Interviewer: Which surface of the target, a DUF5640 domain-containing protein from Gammaproteobacteria, does this nanobody cover?

Designer: The modelled site is a patch of strands and neighbouring loops. All structures and outcomes here are computed, with each verdict resting on a predicted interface and not on an experiment.

Interviewer: The target sequence is: MNHLTRSYKLFAVVCLSAFLFACASTPNYSEYILGQWDTEISGFPITLEYSDTEISVIGFGQSIPYVLEGNTISFEFQGMQVSTIEIVSDNEMVHTNTTTQAEQTMKRKL

The starting nanobody is: QVQLVESGGGLVQAGGSLRLSCAASGSIANAFLAGWYRQAPGKQRELVAAILVSGTTNYADSVKGRFTLSRDNAKNTVYLQMNSLKPEDTAVYYCNVYLNQDYWGQGTQVTVSS

Predicted starting complex, target first:
């Protein structure tokens, strides 16, 4: 009986299955962030709007471009601002500034 | 870097008035937001009044009609006129300016005696 050959075949299948468990899907941050979000700056309530390429504050007449790479968003606002995005739910995200570690919670406006 | 220095706090009787000033070491003309917060002993810091660069203002419900926020960009100064003061207004008052991040002053004590 070919016990050694069976052992190698079973071992190879287990190893391949373990590699498949390492695959994780990444969220589509570029589609997720689109639209209007309620948040605060220093306790002052504001609404932000994200388009494909720009951020604006609702009620202000201007917008600024942003760059999104994976979960990292950056834009020029009195110096380069860089934050990471945590998706909490379909309607809630948290931005963490990578320099200051300040967190900003944002809730989708509907 | 911006340094903020508050002044104008002190002891005052209920019904009195105080004017707080916050002088900035640099230009605040482009500040997205400027305002005042306060913290009473054993409480969290709370918004008192703030103004956006657009001129939009927000006041805490407890101070509406009594406090007036203003800004003089030429002097890099933010003011809080506090009228009809109550003992409940006793706190340390902090100036805040948001440019690309929050900047805070060291605070000024306001004590309202009954």
């Amino acid at each position: 009986m070919n016990h050694l050959t069976r052992s190698y075949k079973l071992f190879a299948v287990v190893c391949l299955s373990a590699f498949l468990f390492a695959c994780a899907s990444t969220p589509n941050y570029s589609e997720y962030i689109l639209g209007q979000w309620d948040t605060e700056i220093s306790g002052f309530p504001i609404t932000l709007e994200y388009s494909d390429t720009e951020i604006s504050v609702i009620g202000f007449g201007q917008s600024i471009p942003y760059v999104l790479e994976g979960n990292t968003i950056s834009f020029e606002f009195q110096g380069m601002q860089v934050s990471t995005i945590e998706i909490v739910s379909d309607n809630e995200m948290v931005h963490t500034n990578t320099t200051t570690q300040a967190e900003q919670t944002m809730k989708r406006k509907l | 870097q911006v340094q903020l220095v508050e002044s104008g706090g002190g002891l005052v009787q209920a019904g009195g008035s105080l004017r707080l000033s916050c002088a900035a070491s640099g230009s605040i003309a482009n500040a997205f937001l400027a305002g005042w917060y306060r913290q009473a002993p054993g409480k969290q810091r709370e918004l008192v009044a703030a103004i956006l660069v657009s001129g939009t203002t927000n006041y805490a419900d407890s101070v509406k009609g009594r406090f007036t926020l203003s800004r003089d960009n030429a002097k890099n100064t933010v003011y809080l006129q506090m009228n009809s003061l109550k003992p409940e207004d006793t706190a340390v008052y902090y100036c805040n300016v948001y440019l690309n991040q929050d900047y805070w002053g060291q605070g000024t004590q306001v004590t309202v005696s009954s």

Numbering runs sequentially along each chain, without an antibody scheme. What does F32S do in the binder's CDR1?

Designer: It is predicted to be deleterious. A large aromatic ring gives way to a small hydroxyl group, but neither the start nor the mutant docks reliably, so contacts cannot explain the loss.

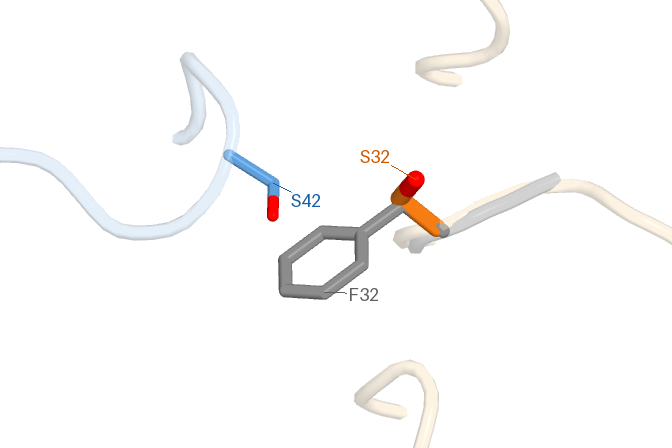
F32S near target S42, with the old binder laid onto the new pose, the old side chain gray, the new one orange and the target blue. The close-ups each come from a single predicted structure, whose polar contacts are dashed; the text counts only contacts that most of the models share.

Interviewer: And L52V, in CDR2?

Designer: Computed binding goes down. Valine is still hydrophobic but has less reach, though without a trustworthy pose that is only a possible cause.

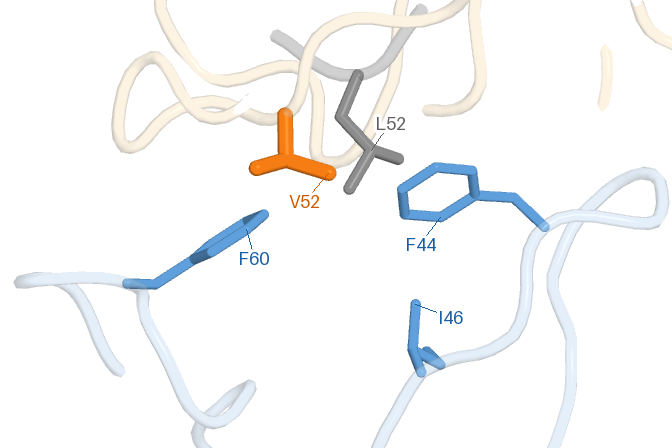
L52V with target F44, I46 and F60.

Interviewer: What about Y98I, in CDR3?

Designer: A predicted loss. Isoleucine lacks both the ring and the hydroxyl, and the binder's placement remains too uncertain to say whether either matters.

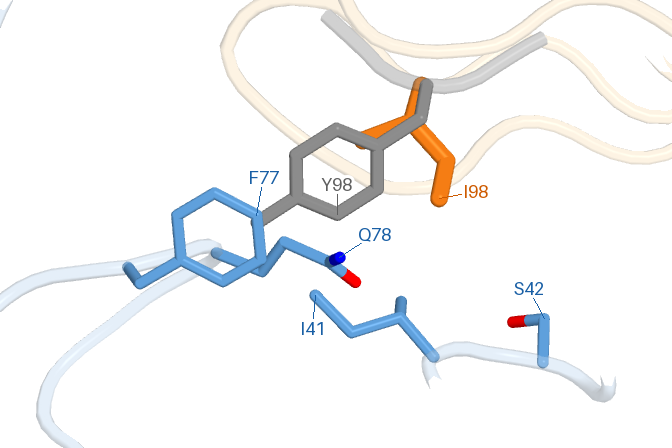
Y98I near target I41, S42, F77 and Q78, with the old binder laid onto the new pose.

Interviewer: How does F32H fare?

Designer: It is predicted to diminish binding, again with no dependable pose. Since serine and histidine both lose, this position may prefer a nonpolar side chain.

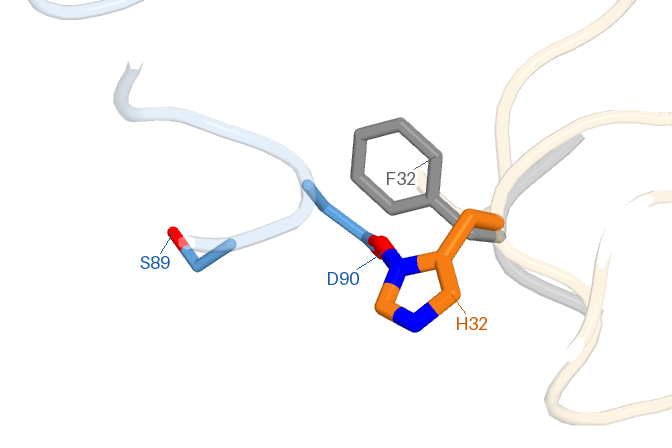
F32H near target S89 and D90, with the old binder laid onto the new pose.

Interviewer: What happens with A50P/N58G, in CDR2?

Designer: The pair is predicted to be deleterious. Proline restricts the backbone and glycine loosens it, but the docking is unresolved and neither can be singled out.

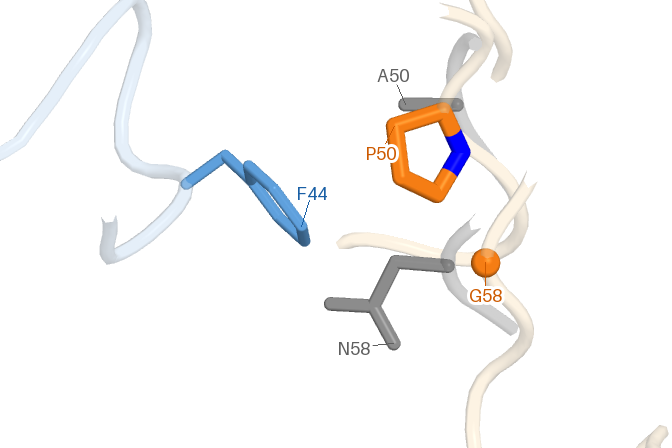
A50P/N58G near target F44, with the old binder laid onto the new pose.

Interviewer: And L33T, in CDR1?

Designer: Computed binding falls. Threonine is shorter and more polar than leucine, but there are no reliable contacts to compare.

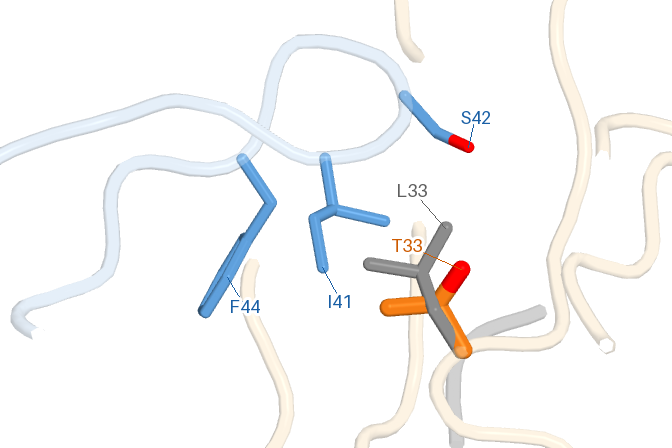
L33T with target I41, S42 and F44.

Interviewer: What does L52D do?

Designer: It gives a predicted loss, with the pose still unsettled. Taken with valine, aspartate suggests that leucine's nonpolar bulk is useful here. The start remains the working design.

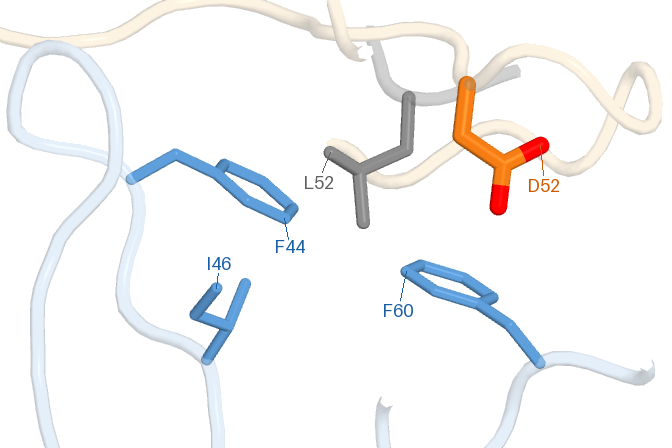
L52D with target F44, I46 and F60.

Interviewer: How about T56R/L99Y, spanning CDR2 and CDR3?

Designer: This is predicted to boost binding and becomes the working design. A well-defined pose appears: binder R56 lies against target F44 and hydrogen-bonds to the backbone of target P45, while binder Y99 rests on target Q78. Arginine's long reach and tyrosine's broad face plausibly help, but their contributions cannot be separated.

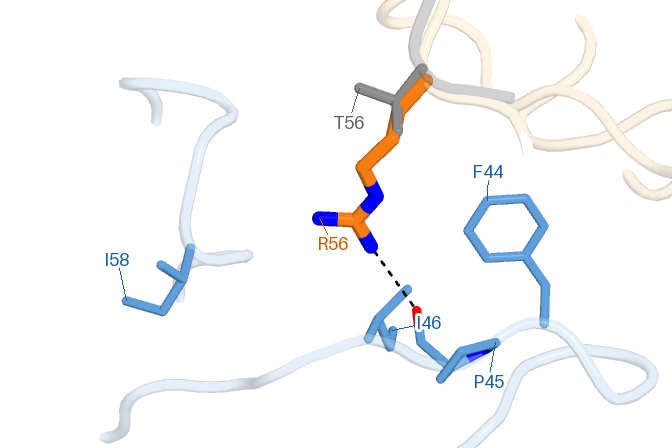
T56R with target F44, P45, I46 and I58.

Interviewer: What of L52D/S54M, both in CDR2?

Designer: Computed binding goes down. Binder L52 touches target F44 and F60, whereas aspartate keeps only F44. Position 54 meets target F60 either way, and binder R56 shifts its backbone hydrogen bond from target P45 to I58. A charge beside two phenyl rings is a likely cost, although methionine may contribute.

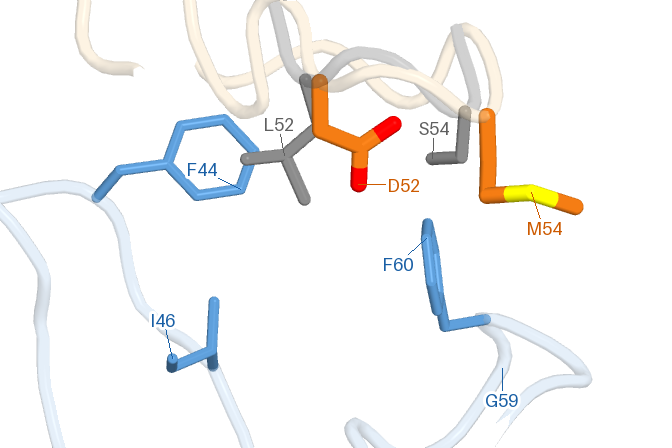
L52D/S54M with target F44, I46, G59 and F60.

Interviewer: And I51V/S54N, in the same loop?

Designer: A predicted gain, so both mutations are kept. Before and after, binder residue 51 only grazes target F44 and residue 54 sits against target F60, which leaves the improvement unexplained.

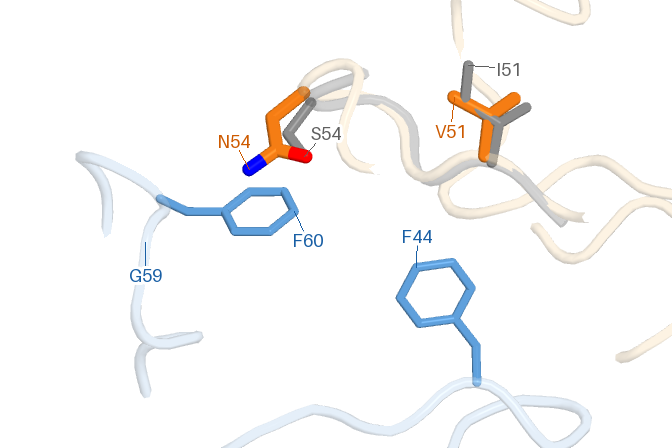
I51V/S54N with target F44, G59 and F60.

Interviewer: What does N58K do in CDR2?

Designer: It is predicted to be beneficial and joins the working design. Asparagine contacts target F44, while lysine covers both F44 and P45, perhaps because its long hydrocarbon stem suits those rings. In CDR3, binder Q101 also picks up target T100.

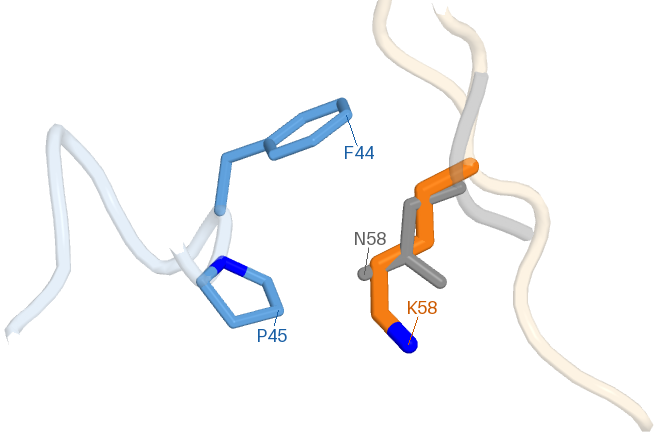
N58K with target F44 and P45.

Interviewer: How does N96Y fare, at the base of CDR3?

Designer: It is predicted to be neutral and is not kept. Asparagine just brushes target S42, whereas tyrosine presses against it and forms a hydrogen bond. Binder F32 and L52 also gain target I46. However, target S42 loses its contact with binder L33 and its hydrogen bond with binder D102, and binder R56 loses its packing against target F44. The changes seem to cancel.

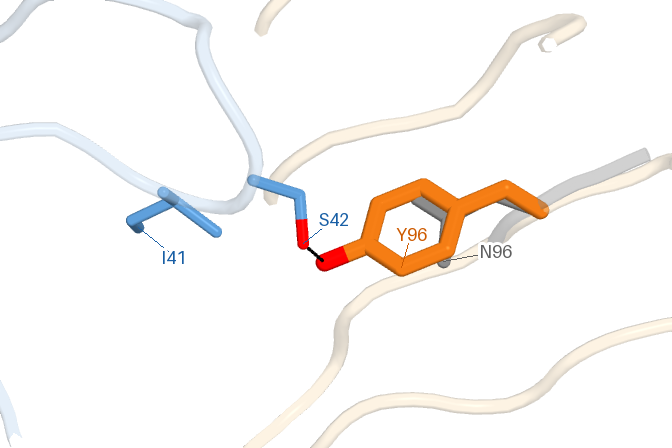
N96Y with target I41 and S42.

Interviewer: And R56K/Y99G?

Designer: A large predicted loss. In the working design, R56 engages target F44 and P45, and Y99 meets target Q78, but the mutant has no reliable placement at all. Lysine keeps the charge without arginine's flat, hydrogen-bonding tip, and glycine removes a side chain altogether. Either could be responsible.

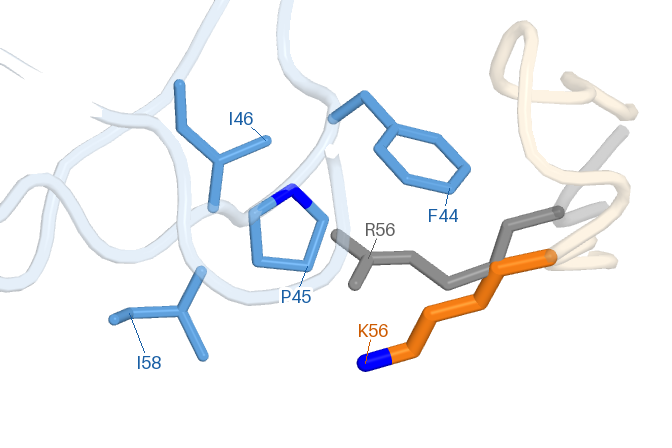
R56K with target F44, P45, I46 and I58.

Interviewer: What about F32D/Y98F?

Designer: Computed binding drops sharply, and the pose becomes uncertain. Binder F32 normally nestles among target I41, V57, F60 and F77, while binder Y98 leans on target I41. Burying a carboxylate in that oily cluster is probably costly, though the missing tyrosine hydroxyl may matter too.

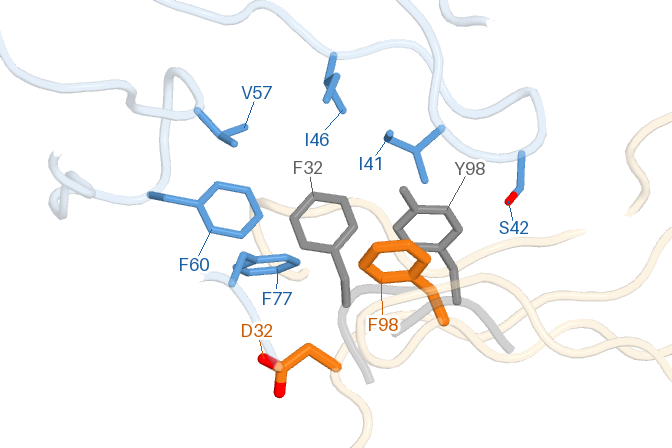
F32D/Y98F laid onto the earlier design's pose, with target I41, S42, I46, V57, F60 and F77.

Interviewer: What does T57D do in CDR2?

Designer: Computed binding goes up, and the mutation is carried forward. Both side chains only skim target F44, and binder R56 loses its hydrogen bond to the backbone of target P45, so the contacts do not account for the gain.

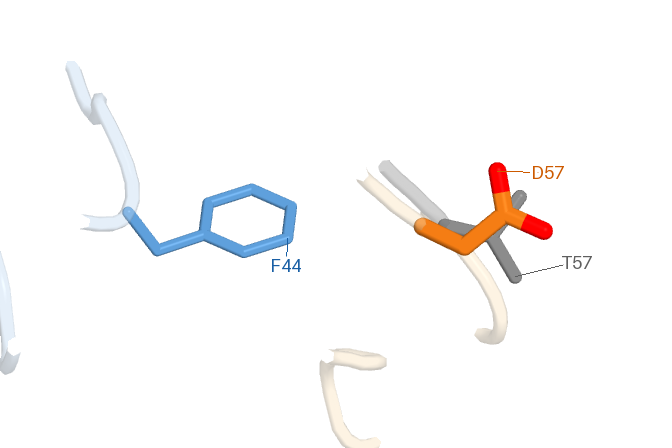
T57D with target F44.

Interviewer: And L33I/R56Q?

Designer: The pair is predicted to be strongly deleterious. Binder L33 contacts target I41, S42 and F44, but isoleucine misses S42. Binder R56 lightly touches target F44, P45, I46 and I58, and glutamine grazes only F44. In the binder's framework, Y37 loses its packing against target S42, as does L47 against target F44. Altered branching or the lost arginine may shift how the binder sits.

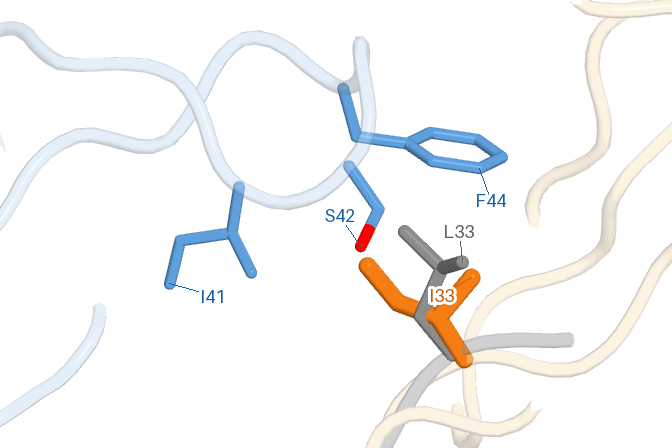
L33I with target I41, S42 and F44.

Interviewer: How does Y99M fare?

Designer: Computed binding is essentially unchanged, so tyrosine stays. Methionine also rests on target Q78, and binder R56 regains its hydrogen bond to the backbone of target P45. A ring appears unnecessary at position 99.

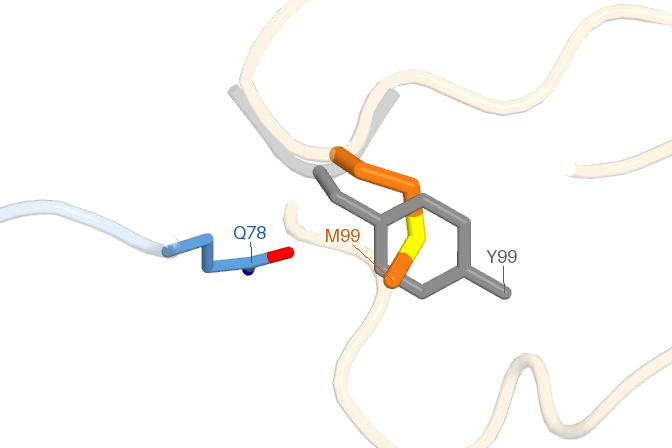
Y99M with target Q78.

Interviewer: Which design comes out best overall?

Designer: The one carrying I51V/S54N/T56R/T57D/N58K/L99Y, a large predicted gain over the start, with a confidently modelled interface. Its sequence is: QVQLVESGGGLVQAGGSLRLSCAASGSIANAFLAGWYRQAPGKQRELVAAVLVNGRDKYADSVKGRFTLSRDNAKNTVYLQMNSLKPEDTAVYYCNVYYNQDYWGQGTQVTVSS

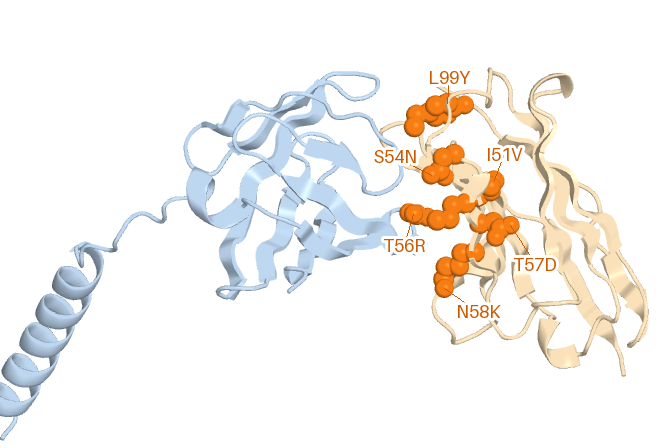
The final complex, with the target pale blue, the binder pale orange and side chains that differ from the start as orange spheres.

Interviewer: So what does this target want from a binder?

Designer: The predictions favor nonpolar cover for its hydrophobic patch. Binder F32 fills the cluster of target I41, V57, F60 and F77, binder L33 and Y98 cover target I41, and binder L52 bridges target F44 and F60. Around these, binder Y37 and D102 hydrogen-bond to target S42, and binder N30 and N100 to target Q78.

They also favor long side chains near target F44 and P45, namely lysine at binder position 58 and probably arginine at 56, plus tyrosine or methionine at 99 against target Q78. Binder D57 and the V51/N54 pair are preferred for unclear reasons. Avoid smaller or more polar residues at binder positions 32, 33 and 52, isoleucine at 98, and the pairs A50P/N58G, R56K/Y99G and L33I/R56Q.